# Antibody variants against a PPOX class F420-dependent oxidoreductase

The target is a PPOX class F420-dependent oxidoreductase from Actinomycetota: MAIYENQYVSITTYTKDGSEKNCPIWIVGLDNKELGFTTDSTSWKVRRISHTPRVELRPCDSRGNVVEGTEVVSGFARLVSGHEFQTVHDAVKAKYGFQFSLIVFLGGIKNFFRKVSSSSCGVIITVD

The starting antibody Fv, numbered sequentially along each chain: VH: QVQLVQSGAEVKKPGASVKVSCKASGYFFTSSDINWVRQAPRQGLEWMGMIAMVGRYRRYAQKFKDRVTMTRDTSTSTVYMELSSLRSEDTAVYYCARFRLDDLGYIIIDYWGQGTLVTVSS VL: DIVMTQTPLSLSVTPGQPASISCRSSESFDGRPGNSNLYWYLHKPGQPPQLLIYLVSNRYSGVPDRFSGSGSGTDFTLKISRVEAEDVGVYYCMQSTTTPLTFGGGTKVEIK

Computed backbone of the complex, before any changes:
Amino acid sequence: MAIYENQYVSITTYTKDGSEKNCPIWIVGLDNKELGFTTDSTSWKVRRISHTPRVELRPCDSRGNVVEGTEVVSGFARLVSGHEFQTVHDAVKAKYGFQFSLIVFLGGIKNFFRKVSSSSCGVIITVD
Amino acid sequence: QVQLVQSGAEVKKPGASVKVSCKASGYFFTSSDINWVRQAPRQGLEWMGMIAMVGRYRRYAQKFKDRVTMTRDTSTSTVYMELSSLRSEDTAVYYCARFRLDDLGYIIIDYWGQGTLVTVSS
Amino acid sequence: DIVMTQTPLSLSVTPGQPASISCRSSESFDGRPGNSNLYWYLHKPGQPPQLLIYLVSNRYSGVPDRFSGSGSGTDFTLKISRVEAEDVGVYYCMQSTTTPLTFGGGTKVEIK
Repeated sequence: MAIYENQYVSITTYTKDGSEKNCPIWIVGLDNKELGFTTDSTSWKVRRISHTPRVELRPCDSRGNVVEGTEVVSGFARLVSGHEFQTVHDAVKAKYGFQFSLIVFLGGIKNFFRKVSSSSCGVIITVD
Repeated sequence: QVQLVQSGAEVKKPGASVKVSCKASGYFFTSSDINWVRQAPRQGLEWMGMIAMVGRYRRYAQKFKDRVTMTRDTSTSTVYMELSSLRSEDTAVYYCARFRLDDLGYIIIDYWGQGTLVTVSS
Repeated sequence: DIVMTQTPLSLSVTPGQPASISCRSSESFDGRPGNSNLYWYLHKPGQPPQLLIYLVSNRYSGVPDRFSGSGSGTDFTLKISRVEAEDVGVYYCMQSTTTPLTFGGGTKVEIK
């Protein structure tokens, strides 16, 4: 089962001194052994990726609890915007469908004007 | 200033093991991986494997996978390559080299250690 | 494993004359458009290998502009427009698209 076939994946990113930080993400498969996800451009995971691009992935539940017996998938992450961001964004929308649309709808109602100005970025991971 | 400084030359008998160290300085140690490459006399360069400086990723060339172990000590910014069951054909200069992403997200291997001569003789 | 084949095995060049080194891979490199994970190194006696060119055509910092790389698909070339005495050594191409990382057999460049 390919890693991108899972509903949730825990991404491990690292601090400058090598400490692990884990969080669940929505993951998609892209071309050429690449994976993608979208995230807030101001998040701590984005800051960590910018200085330490080595990341690890494991299947997890929605709370980030890793699935026992699964192997770690390792790769390098890079931050993307523009066309590459849109490619990742569209893939996420296609995979997660209604759940994605519901989140956008609820965000739009609650914080419409603030959400229009908020930043987002894509992350592309090249698997080893 | 980026530096990779390796341990000194070693002479070993067949069947022994060798452990070569590679100490990195001048950059964030966690930002890159380390590769090991060797060159036997009158031969070209041969990749042995790599170790990530964070996480659990290690990849060994098939030729060496049963005899090589790569480890690291993040607190001293040092990587180790241990090769066991040495043979005369393992006589070579062993290099560590830095593997990272450039500013545009492309892979680059830019700095090499000075090399460590390992001589295996009966 | 991807096999990297270099030609010629050696070059003897009059100072100031051009040199050209060929590297052919056993497989095309798949990757981002316009970029292949193809590198050129110079290995001088008594020194570690030094990076000259990364991603086919990008000169590494401090590398003189007399060095240039080109190619695509399976065929790649390193050119030295005017060979100087300091350019003596063995040149290697290397691919990093897939493991194991593999080097060409080397091309020895020497001055006549």

All structures and binding outcomes here are computational predictions, and none has been measured.

Design 1. Changing VH Asp33 to Asn in the starting design, our first template, is predicted to diminish binding. The aspartate, in CDR-H1, forms a salt bridge with target Arg54. Asparagine is nearly the same size but neutral, and the variant has no reliably predicted pose, which suggests that the negative charge matters. The template keeps Asp33.

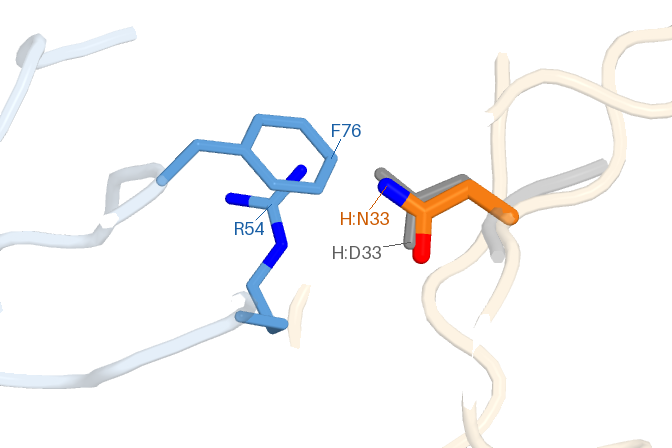
VH Asp33 to Asn, overlaid on the template's pose, with the old side chain in gray, the new one in orange, and target Arg54 and Phe76 in blue. The close-ups each come from a single predicted structure, whose polar contacts are dashed; the text follows the consensus of the predictions, so the two can differ.

Design 2. VL Arg32 to Ser ranks worse and is dropped. This CDR-L1 arginine sits near target Arg78, so removing it might be expected to relieve repulsion. Yet the serine variant cannot be placed on the target with confidence, and the template's contacts do not explain why.

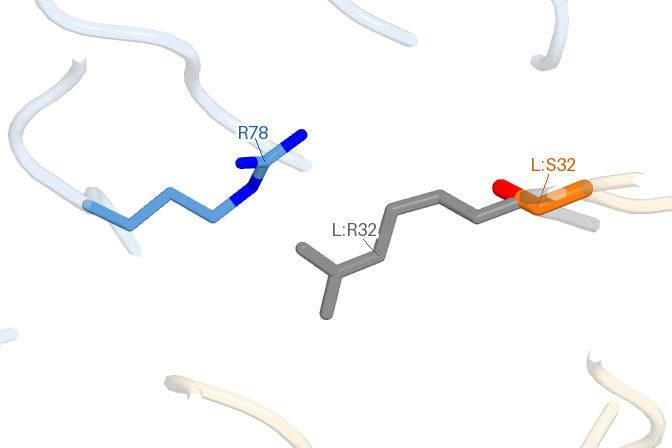
VL Arg32 to Ser, overlaid on the template's pose, beside target Arg78.

Design 3. VH Ser31 to Glu, Ala52 to Asn, Arg56 to Gln and Phe99 to Met together make a poorer predicted binder. In the template, VH Ser31 grazes target His51 and Pro53, while VH Ala52 and Phe99 rest against target Arg54 and Phe76, respectively. VH Arg56 forms a salt bridge with target Glu20 and a backbone hydrogen bond to target Glu56. Lost charge pairing or disturbed packing could explain the variant's uncertain pose, but no single change can be blamed. None is kept.

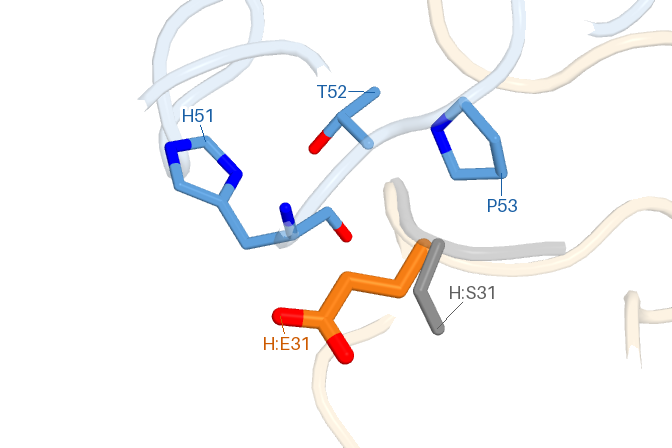
VH Ser31 to Glu, overlaid on the template's pose, with target His51, Thr52 and Pro53.

Design 4. VL Thr97 to Ser is computed to be unfavorable, so the template stands. This CDR-L3 threonine has no consistent contact with the target, yet removing its methyl group leaves the binding pose unresolved. The contacts offer no explanation.

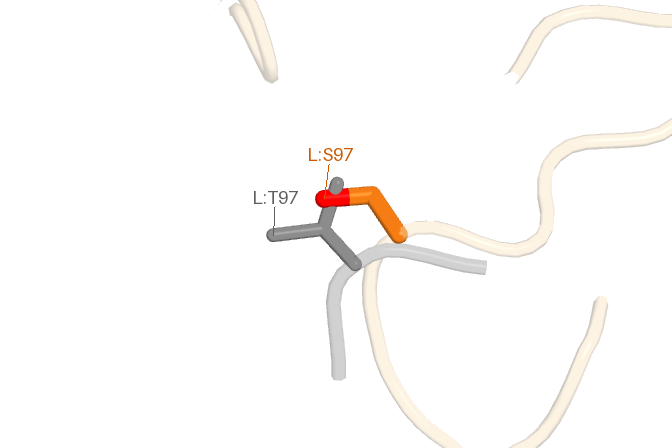
VL Thr97 to Ser, with no target residue close enough to draw.

Design 5. VH Thr30 to Leu, Ser32 to Asn, Tyr57 to Phe and Leu101 to Phe are together predicted to boost binding. VH position 30 trades a hydrogen bond to target Thr52 for packing against target Asp17, while VH position 32 has no regular partner before or after. VH Phe57 lies against target Arg54, Ser74 and Asp128 as the tyrosine did, so the hydroxyl looks dispensable. In CDR-H3, Phe101 keeps the contacts with target Pro53 and Phe76 and also reaches target Arg78. Elsewhere, VH Gly55 loses its backbone hydrogen bond to target Tyr14. Added packing may outweigh the lost bonds, though the gain belongs to the group. This design becomes the template.

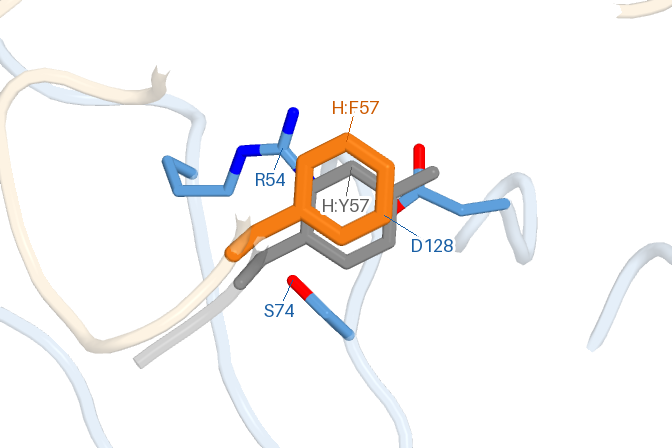
VH Tyr57 to Phe, with target Arg54, Ser74 and Asp128.

Design 6. With VH Ala52 changed to Glu, the design ranks far worse and is set aside. The small CDR-H2 alanine sits against target Arg54. A glutamate might seem a natural partner for that arginine, but no dependable pose emerges. There may be too little room for a longer, charged side chain, especially with VH Asp33 already engaging the same residue.

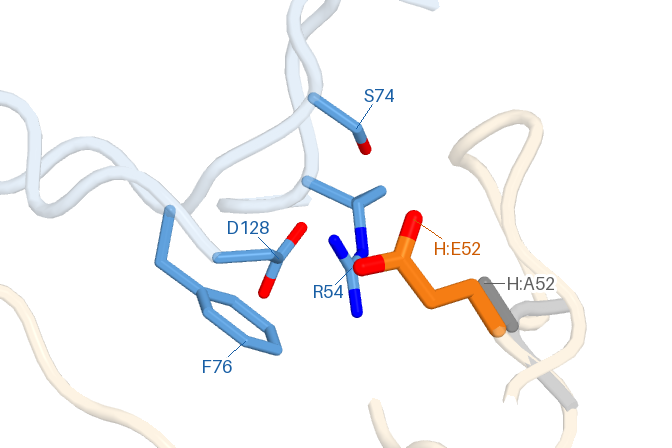
VH Ala52 to Glu, overlaid on the template's pose, with target Arg54, Ser74, Phe76 and Asp128.

Design 7. VH Phe99 to Arg gives a better predicted binder and becomes the template. This CDR-H3 phenylalanine touches target Phe76 in the starting design but has no persistent contact in design 5. Arginine forms a salt bridge with target Asp128, which plausibly outweighs its closeness to the positive target Arg54. Meanwhile, VL Arg32 loses both a salt bridge to target Glu34, present in design 5, and its proximity to target Arg78.

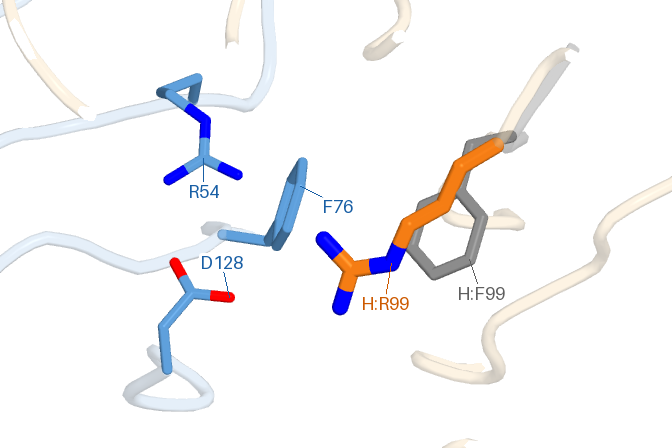
VH Phe99 to Arg, with target Arg54, Phe76 and Asp128.

Design 8. Combining VH Ser31 to Leu, Gly55 to Ile, Phe57 to Met and Arg59 to Ile is predicted to diminish binding sharply. Of these, only VH Phe57 packs substantially in the template, against target Arg54, Ser74 and Asp128, while the others skim the surface. The variant's placement is uncertain. Losing the flat ring or crowding CDR-H2 at the glycine could be responsible, but the effects cannot be separated. The template is unchanged.

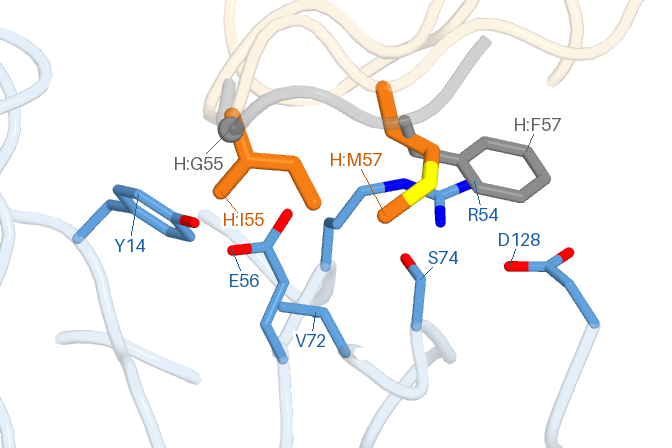
VH Phe57 to Met and Gly55 to Ile, overlaid on the template's pose, with target Tyr14, Arg54, Glu56, Val72, Ser74 and Asp128.

Design 9. VH Gly55 to Met, Arg59 to Gly and Leu104 to Val, with VL Asp30 to Lys, are computed to be strongly unfavorable and are discarded. The original residues make only glancing contacts: VH Gly55 with target Tyr14 and Glu56, VH Arg59 with target Asp128, VH Leu104 with target Arg78, and VL Asp30 with target Lys33. Those alone hardly explain the lack of a convincing pose. Designs 8 and 9 both replace VH Gly55 and Arg59, hinting that one or both support the fit of CDR-H2.

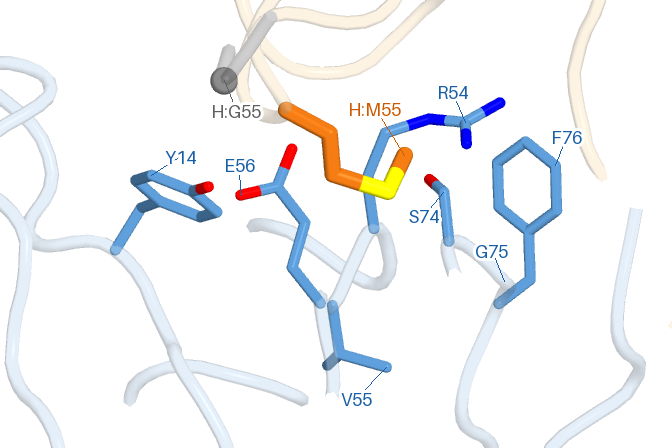
VH Gly55 to Met, overlaid on the template's pose, with target residues including Tyr14, Arg54 and Glu56.

Design 10. VH Asp33 to Asn, now made in the design 7 template, ranks far worse. As in design 1, the change removes the charge that pairs with target Arg54, and no trustworthy pose remains. A loss in both backgrounds strengthens the inference that this salt bridge anchors the interface. The aspartate stays.

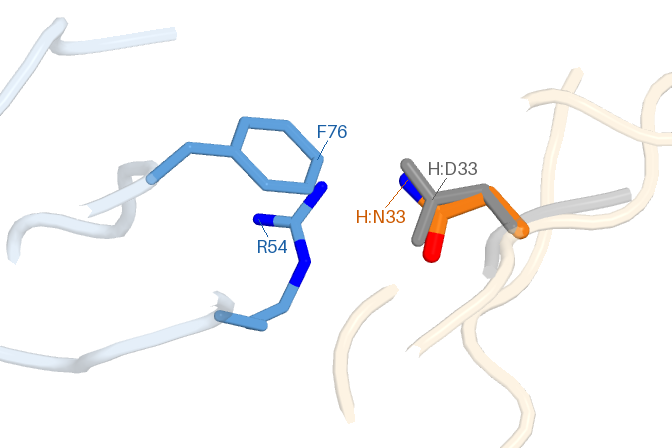
VH Asp33 to Asn, overlaid on the template's pose, with target Arg54 and Phe76.

Design 11. VH Asp33 to Ser, Arg56 to Leu and Phe101 to Asn, plus VL Asp30 to Ser, yield a much poorer predicted binder. In the template, VH Phe101 covers target Pro53, Phe76, Arg78 and Thr126, VH Arg56 makes a backbone hydrogen bond to target Glu56, and VL Asp30 brushes target Lys33. The variant cannot be positioned reliably. Losing the VH Asp33 salt bridge may be enough to explain this, though a small polar residue at VH 101 could also cost packing. Nothing carries forward.

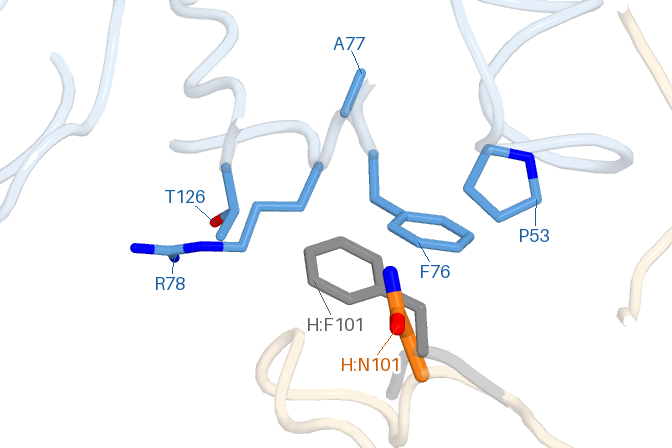
VH Phe101 to Asn, overlaid on the template's pose, with target Pro53, Phe76, Ala77, Arg78 and Thr126.

Design 12. VH Phe101 to Leu, a return to the starting residue, is computed to be favorable and enters the template. Leucine keeps the contacts with target Pro53 and Phe76 but gives up target Arg78 and Thr126. VH Ile107 now meets target Phe76 and Thr126, and VH Asp33 also settles against that phenylalanine, while VH Leu30 leaves target Asp17. The smaller side chain may let its neighbors fit more closely, so design 5 need not have owed its gain to VH Phe101.

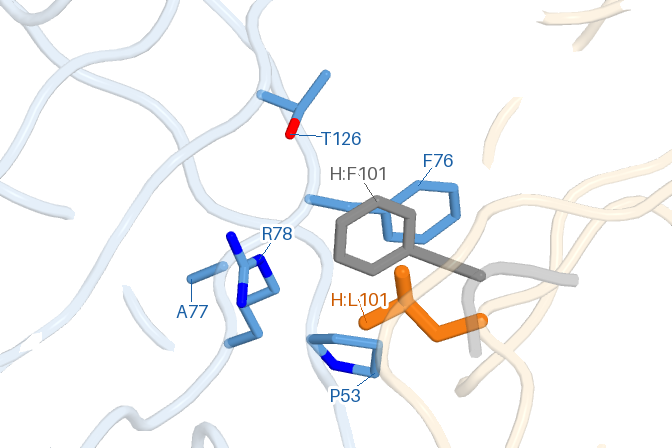
VH Phe101 to Leu, with target Pro53, Phe76, Ala77, Arg78 and Thr126.

Design 13. VH Asp33 to Asn, Arg99 to Leu and Leu101 to Phe, along with VL Phe29 to Leu, rank far worse and are not adopted. The salt bridges from VH Asp33 to target Arg54 and VH Arg99 to target Asp128 disappear, and the antibody is modelled in a different pose. VH Leu99 now lies on target Phe98, VH Phe101 meets target Gly97, Phe98 and Phe113, and VH Asn33 just reaches target Ala94. VL position 29 has no stable contact in either pose. The lost charge pairs probably help specify the original site.

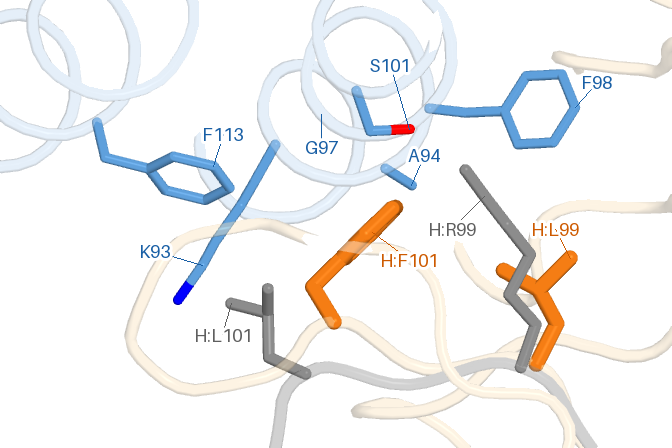
VH Leu101 to Phe and Arg99 to Leu, with the template overlaid on the new pose, near target residues including Gly97, Phe98 and Phe113.

Design 14. VL Thr97 to Ser leaves predicted binding essentially unchanged, and the template keeps threonine. Serine lightly touches target Lys33, whereas threonine has no lasting contact. The same change ranks worse in design 4, so its effect appears to depend on the rest of the antibody.

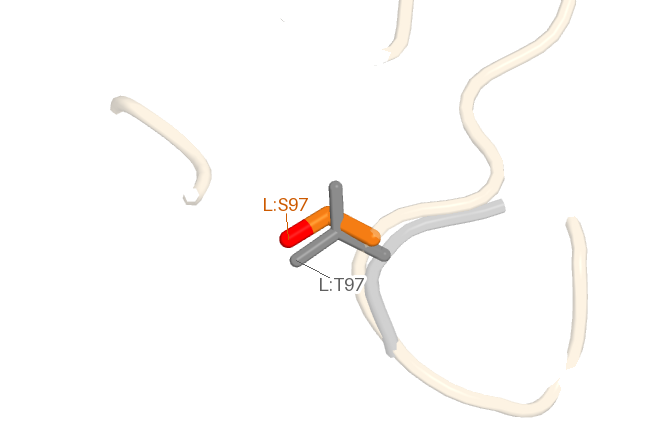
VL Thr97 to Ser, with no target residue within drawing range.

Design 12 is the best overall and ranks far better than the start, with a moderately confident predicted interface. It carries VH Thr30 to Leu, Ser32 to Asn, Tyr57 to Phe and Phe99 to Arg.

Its sequence: VH: QVQLVQSGAEVKKPGASVKVSCKASGYFFLSNDINWVRQAPRQGLEWMGMIAMVGRFRRYAQKFKDRVTMTRDTSTSTVYMELSSLRSEDTAVYYCARRRLDDLGYIIIDYWGQGTLVTVSS VL: DIVMTQTPLSLSVTPGQPASISCRSSESFDGRPGNSNLYWYLHKPGQPPQLLIYLVSNRYSGVPDRFSGSGSGTDFTLKISRVEAEDVGVYYCMQSTTTPLTFGGGTKVEIK

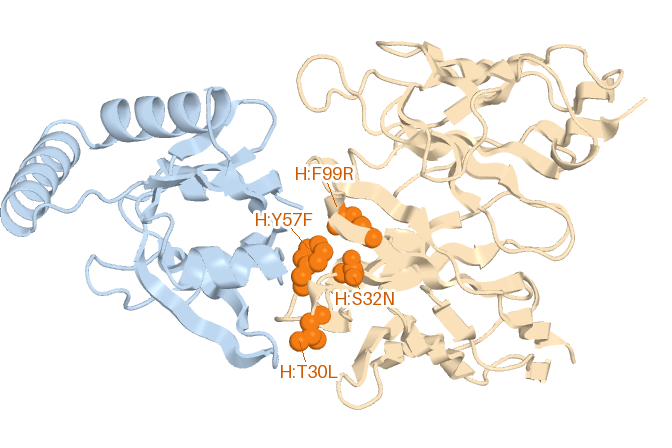
The whole final complex, with the target in pale blue, the antibody in pale orange and side chains that differ from the start as orange spheres.

Against this target, the predictions favor paired charges beside a snug hydrophobic patch. Target Arg54 is best served by a negative aspartate at VH 33 and a small alanine at VH 52, and target Asp128 by a positive arginine at VH 99. Target Phe76 is covered by nonpolar VH Leu101 and Ile107, with leucine preferred to phenylalanine once VH Arg99 is present. An aromatic ring at VH 57 lies over target Ser74 and Asp128. VH Phe28 and Val54 add packing, though neither is varied here.

The predictions disfavor neutralizing VH Asp33, placing glutamate at VH 52, and swapping serine for VL Arg32, which pairs with target Glu34 in the final model. More tentatively, since the evidence comes only from combined changes, they favor leaving VH Gly55, Arg56 and Arg59 in place.